The target is a DUF406 family protein from Ferrimonas.

Target sequence: MESKTQDLITECCGAYMDVGAVISEEDTVLSLPITAASEADARAEFEKLEAAAKARFADVQTDAQWQQETGTLQARLVFSCAAERLIFEMQLN

Starting minibinder sequence: SRMRIMIMIERSKRILGSPKAIAAFERFANRAMASDRDDEINALANEGKASIAGFSPKTAKHGIALVDGLRDLIIEVKAAERNS

All structures and outcomes described here are computed predictions, and none has been checked by measurement.

Problem: Is any binding penalty predicted from the binder mutations I7E and H62F?

Solution: Yes, a penalty is predicted, so the starting design remains the reference, meaning the best design so far. In it, I7 on helix 1 rests against target M90, and H62 on helix 4 against target C81 and A83. The mutant cannot be placed reliably on the target. A charge beside methionine or a larger ring at position 62 could be responsible.

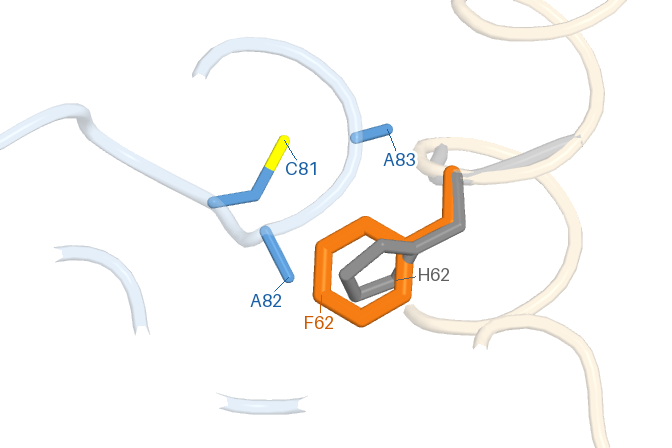
H62F beside target C81, A82 and A83, with the old side chain gray, the new one orange and target residues blue. These views use one predicted model apiece and draw its polar contacts as dashes; the text goes by what most predictions agree on, which may be fewer bonds.

Problem: With E10F and R37S in the binder, would the modelled complex be more or less stable?

Solution: More stable, by prediction, and this mutant becomes the reference. Neither position 10 on helix 1 nor position 37 in a loop touches the target consistently, before or after. The contacts do not explain the gain, and neither mutation can take sole credit.

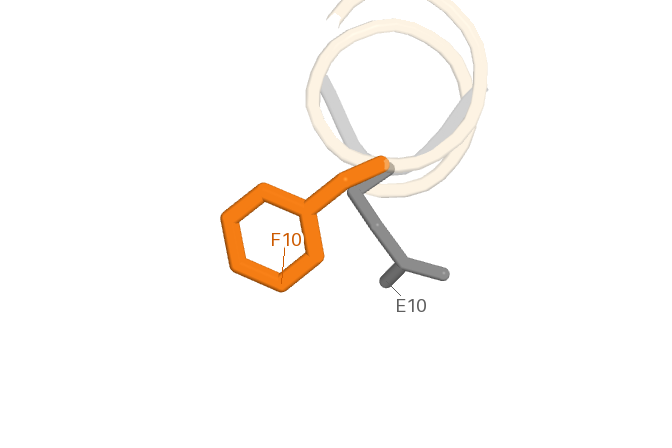
E10F, with no target residue close enough to show.

Problem: Which way does predicted affinity move with R11A?

Solution: Sharply downward. R11, on binder helix 1, forms salt bridges with target E25 and E89 and lies against target L86. Alanine has neither the charge nor the reach, and the mutant finds no dependable binding position. The salt bridges probably outweigh any repulsion from nearby target R85.

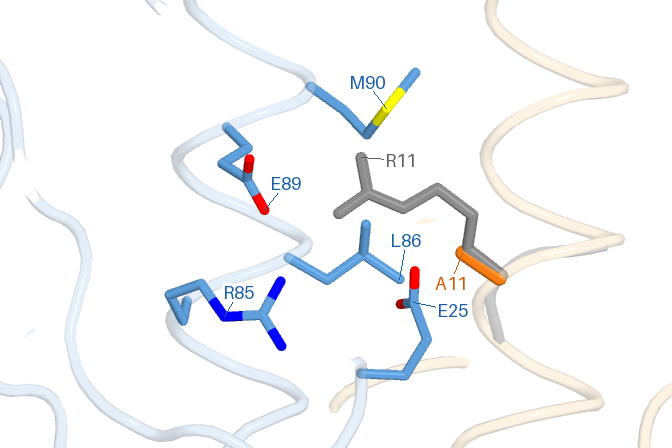
R11A amid target E25, R85, L86, E89 and M90.

Problem: Do K61R and G69P together damage predicted binding?

Solution: They do; predicted binding suffers greatly. On helix 4, K61 leans on target C81, whereas R61 only grazes target E84. G69 brushes target R56 and I87, while P69 presses on I87. The binder moves, losing its R4 hydrogen bond to the target M90 backbone and its D72 salt bridge to target R56. Proline may distort the helix, though its effect is not isolated.

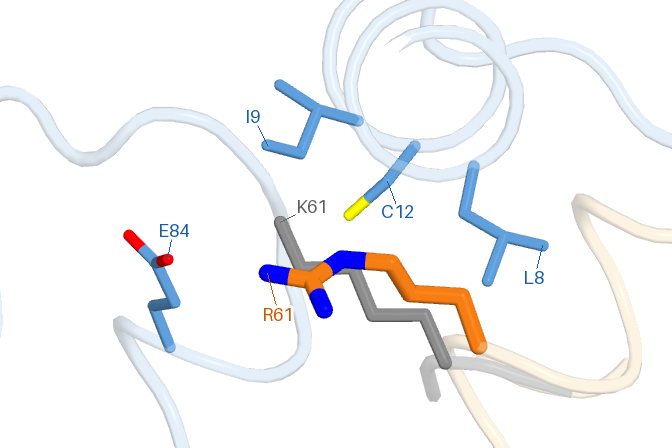
K61R with target L8, I9, C12 and E84.

Problem: If we swap in R4Y and L66E, is the binder expected to hold the target any differently?

Solution: Yes, it is expected to lose much of its hold. In the reference, R4 on helix 1 hydrogen-bonds to the target M90 backbone, and L66 on helix 4 covers target A83. No trustworthy arrangement emerges for the mutant. Tyrosine may fail to reproduce arginine's bond, and glutamate is probably a poor partner for alanine's methyl group.

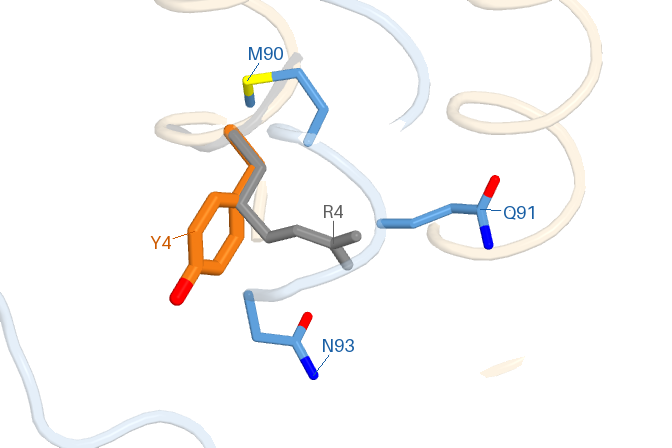
R4Y near target M90, Q91 and N93.

Problem: In predicted binding, is L73R an improvement or a regression over the reference?

Solution: Neither; it performs on par and is not kept. L73, on helix 4, has no lasting partner on the target, and the longer arginine only skims target M90 and Q91. Such light contact apparently adds little.

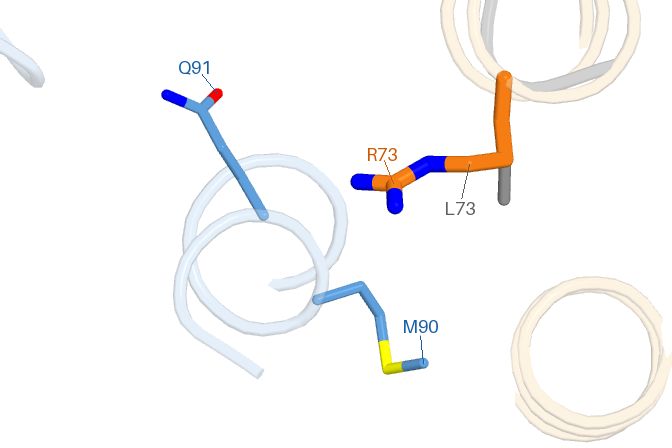
L73R beside target M90 and Q91.

Problem: Does S51D carry any computed binding penalty?

Solution: None; it brings a computed bonus and joins the reference. Position 51 lies on helix 3, where neither serine nor aspartate engages the target consistently. The mutation adds a negative charge, but no contact accounts for the benefit.

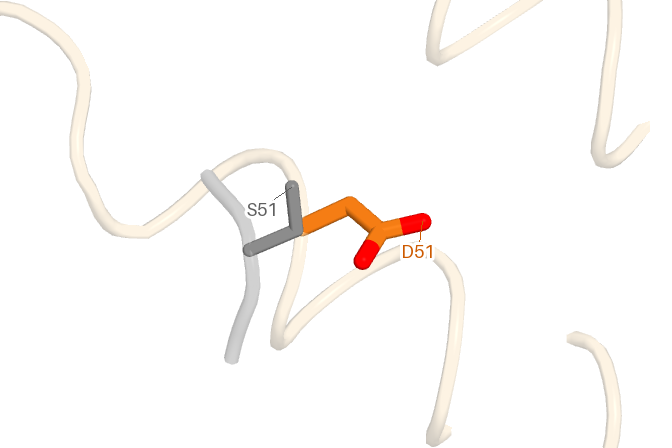
S51D, with no target residue within drawing range.

Problem: If I7F and R14E go into the binder, is the predicted complex more or less stable?

Solution: Far less stable. These helix 1 positions originally meet the target at M90 and E25, respectively, and the mutant has no reliable placement. Phenylalanine might crowd the methionine, while glutamate would put a negative charge beside an acidic target residue. Either or both could contribute.

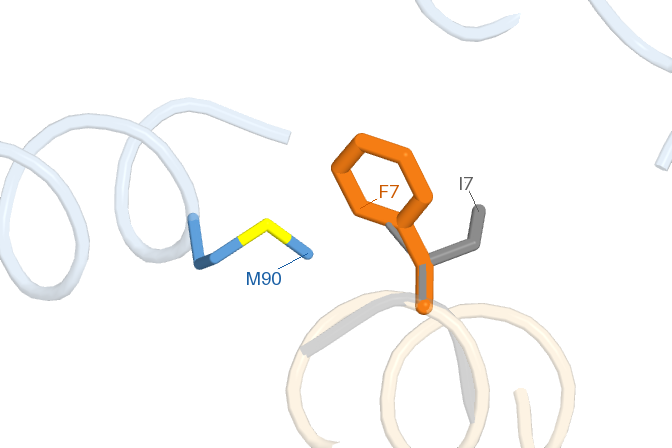
I7F next to target M90.

Problem: In which direction do R14Y and L66F move the modelled affinity?

Solution: Steeply downward. Y14 gives up the contact that R14 has with target E25, although F66 extends leucine's coverage of target A83 to L86. The binder repositions, and its K61 gains a hydrogen bond to target S80, but its R4 lets go of target N93 and its R11 no longer nestles against target E25. The gains on helix 4 seem too small to repay the losses on helix 1.

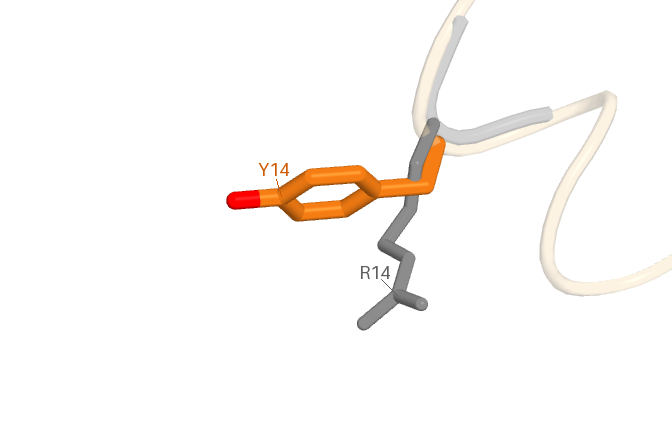
R14Y, shown in close-up on the binder.

Problem: Are R11D and H62S expected to damage binding?

Solution: They are; expected binding suffers badly. D11 still meets target L86 but loses arginine's salt bridges to target E25 and E89, which would likely repel it. The small S62 keeps only a faint touch on target A83, where histidine covers both C81 and A83. As the binder moves, its R14 and I15 leave target E25, and its K61 leaves target C81.

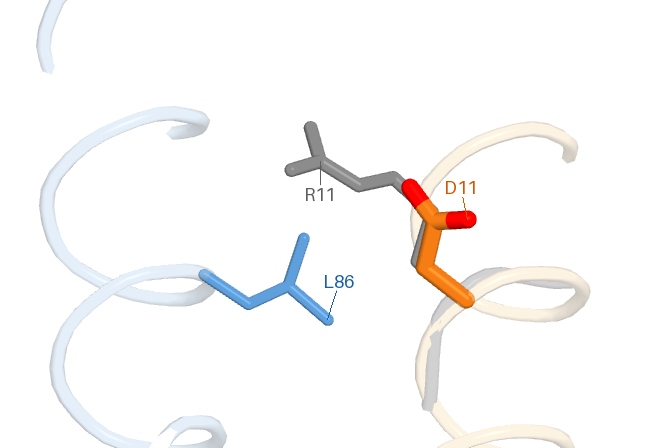
R11D beside target L86.

Problem: If we swap L73R into the reference that now carries S51D, does the modelled hold on the target change?

Solution: Not really; it is about the same, and leucine stays. Unlike L73, R73 hydrogen-bonds to the backbone of target M90, and binder M8 picks up target I87. However, binder R4 loses its own bond to that backbone, so one arginine may simply be substituting for another.

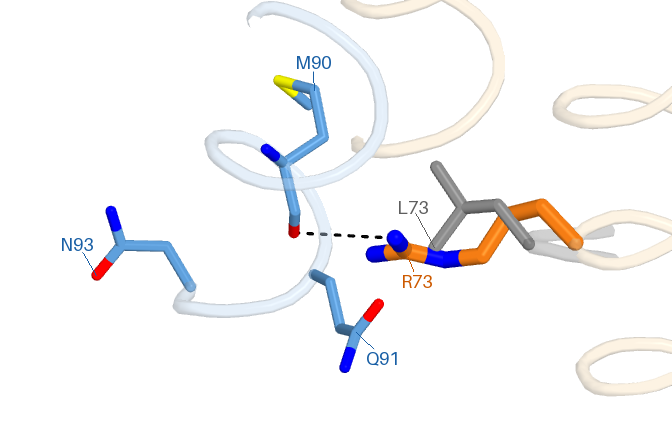
L73R with target M90, Q91 and N93.

Problem: For computed binding, is K61E an improvement or a regression over the reference?

Solution: A regression. Lysine lies against target C81, but glutamate hardly reaches it, and the binder settles differently. The shorter side chain offers less nonpolar surface, and its negative charge may be unwelcome in a region that includes target E84.

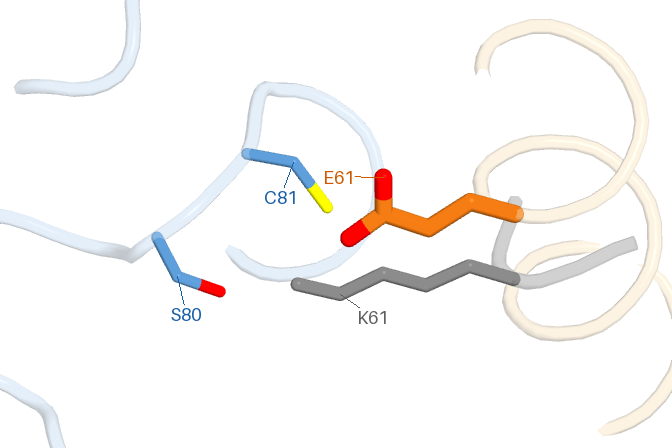
K61E near target S80 and C81.

Problem: Any predicted binding penalty from H62N?

Solution: None; a bonus is predicted, and N62 enters the reference. Histidine sits against target C81 and A83. Asparagine gives up C81 but stays on A83 and hydrogen-bonds to its backbone. This compact amide's new bond plausibly explains the gain, even though binder R4 loses some contact with target N93.

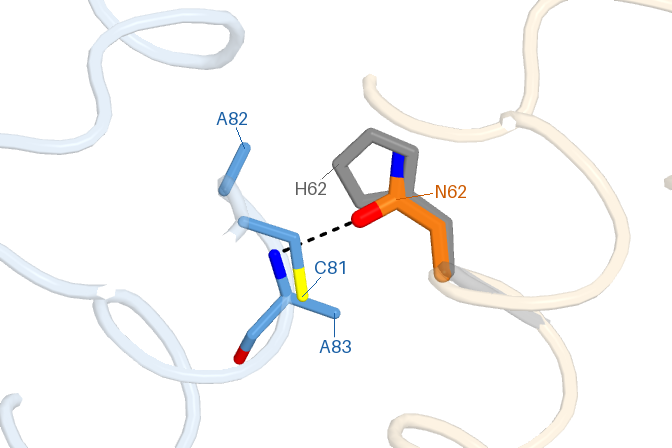
H62N alongside target C81, A82 and A83.

Problem: Would R27N make the computed complex more or less stable?

Solution: It comes out about equally stable, so the reference keeps R27. On helix 2, neither arginine nor asparagine has a persistent target partner, which is consistent with the lost charge mattering little.

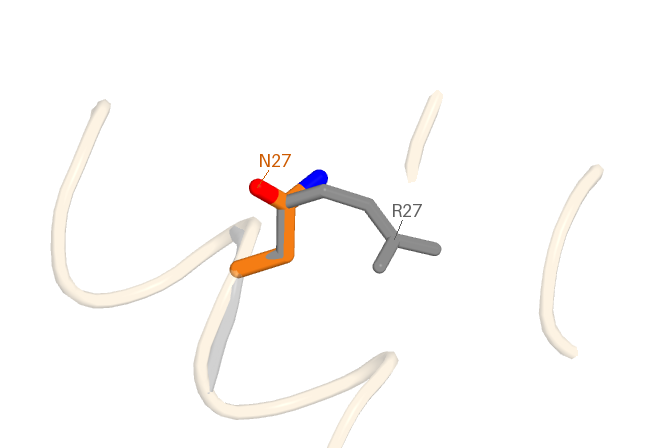
R27N, with no target residue near enough to appear.

Problem: Where does predicted affinity go with R11F and L66W?

Solution: Far downward. F11 trades arginine's contacts, including the salt bridges to target E25 and E89, for nonpolar contact with target M17 and I23. W66 spreads beyond target A83 to L86 and I87, while binder I15 moves from target E25 and A82 to A83. The added hydrophobic contact apparently cannot replace the charge pairs, though tryptophan's bulk may carry its own cost.

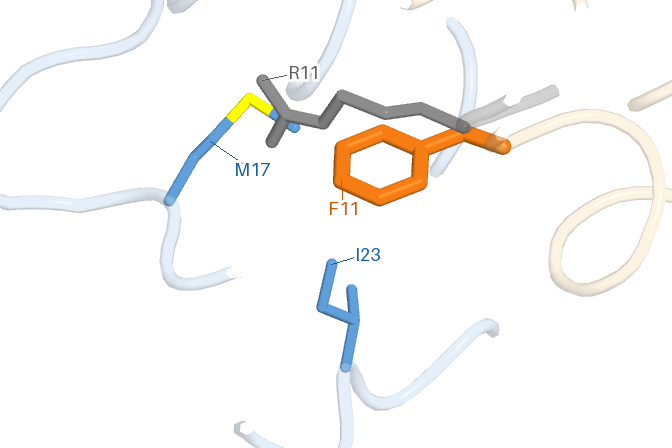
R11F with target M17 and I23.

Problem: Does N62Q damage modelled binding?

Solution: It does not; modelled binding holds steady, and N62 is retained. Glutamine preserves asparagine's contacts with target A83, adds a backbone hydrogen bond to target A82 and reaches target C81. Meanwhile, binder K61 exchanges its C81 contact for a hydrogen bond to target S80. Either amide seems to suit this site, with no evident benefit from the extra bonds.

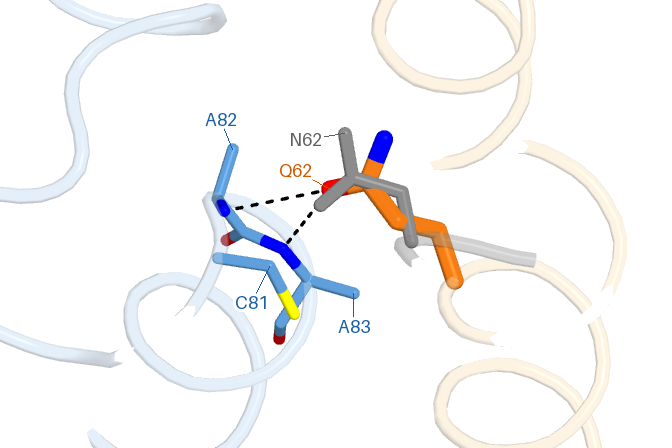
N62Q beside target C81, A82 and A83.

Problem: With S12E and K61L swapped in, is the binder predicted to hold on any differently?

Solution: Yes, its predicted hold is much weaker. On helix 1, S12 grazes target L86, while E12 presses against it. L61 meets target C81, as lysine does. No lost contact explains the drop, but placing a carboxylate against leucine or removing lysine's charge could be costly.

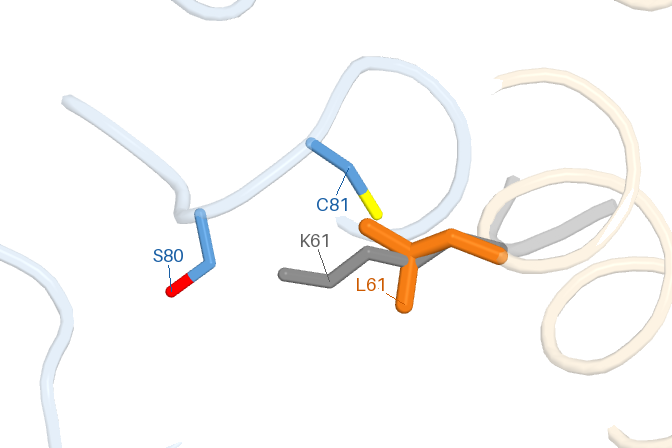
K61L next to target S80 and C81.

Problem: In expected binding, is the mutant with S12V and K61D an improvement or a regression?

Solution: A large regression. V12, like serine, only brushes target L86, and D61 loses lysine's contact with target C81. A short acid at position 61 is a plausible cause, given K61E, but valine is also an indifferent helix former and may contribute.

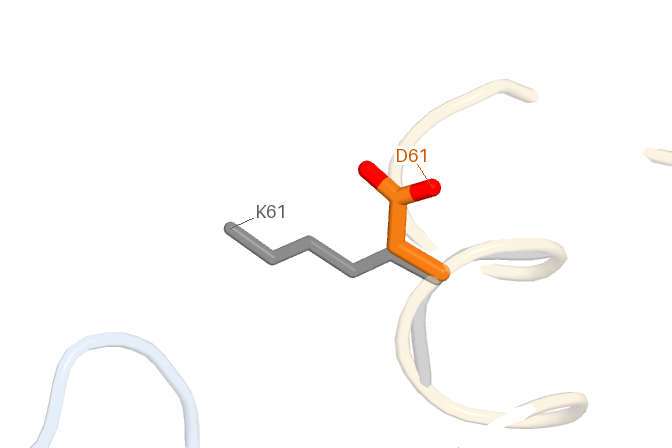
K61D, shown in close-up on the binder.

Problem: Is there a predicted binding penalty from I52L with L73R?

Solution: None; the pair gives a predicted bonus and is kept. Position 52, on helix 3, has no consistent target contact with either side chain. R73 adds a hydrogen bond to the target M90 backbone that leucine cannot make, and this time binder R4 keeps its own bond and regains fuller contact with target N93. Binder M8 slips off target M90. L73R alone is neutral in earlier references and I52L is never tested alone, so neither can claim the gain.

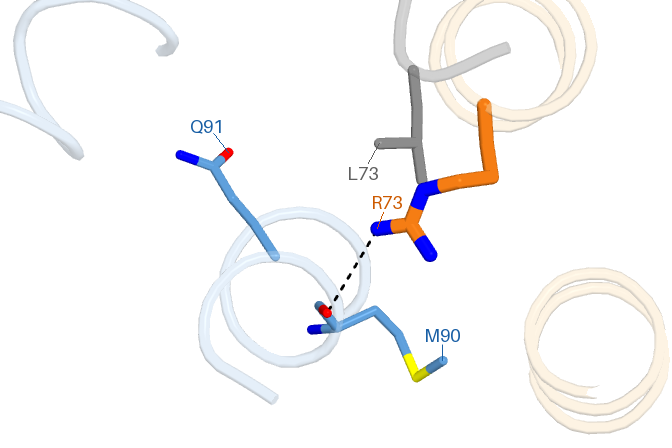
L73R near target M90 and Q91.

This last mutant is the best design overall. It carries E10F, R37S, S51D, I52L, H62N and L73R, has a confidently modelled interface, and is predicted to bind far better than the starting design.

Final sequence: SRMRIMIMIFRSKRILGSPKAIAAFERFANRAMASDSDDEINALANEGKADLAGFSPKTAKNGIALVDGLRDRIIEVKAAERNS

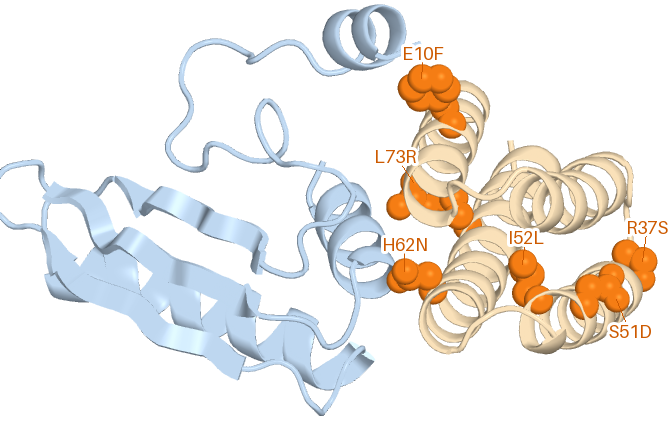
The final complex, with the target pale blue, the binder pale orange and side chains that differ from the start as orange spheres.

The predictions favor a binder that lays helices 1 and 4 against the target's stretch from S80 to N93, with further contacts at target E25 and R56. The clearest requirement is arginine at binder position 11, pairing with target E25 and E89. Around it, binder R4 bonds to the backbone of target M90 and N93, binder I7 covers target M90, and binder R14 meets target E25. These three are changed only in double mutants, so their individual importance is less certain. Binder I15, never mutated, lies against target E25, A82 and L86.

On helix 4, the predictions favor lysine at 61 beside target S80 and C81, and an amide at 62, asparagine or glutamine, to bond with the target backbone around A83. The best design also keeps leucine at 66 on target A83 and the untested D72 paired with target R56. Its R73 bonds to the target M90 backbone, with a predicted gain seen only alongside I52L. Away from the interface, S51D and the pair E10F and R37S are favored for reasons the contacts do not reveal.

The predictions argue most directly against replacing R11 or putting an acid at binder position 61. With the caution due to paired mutations, they also disfavor acids at binder positions 7, 12, 14 and 66, aromatic replacements at 4, 7, 14, 62 and 66, and proline at 69 within helix 4.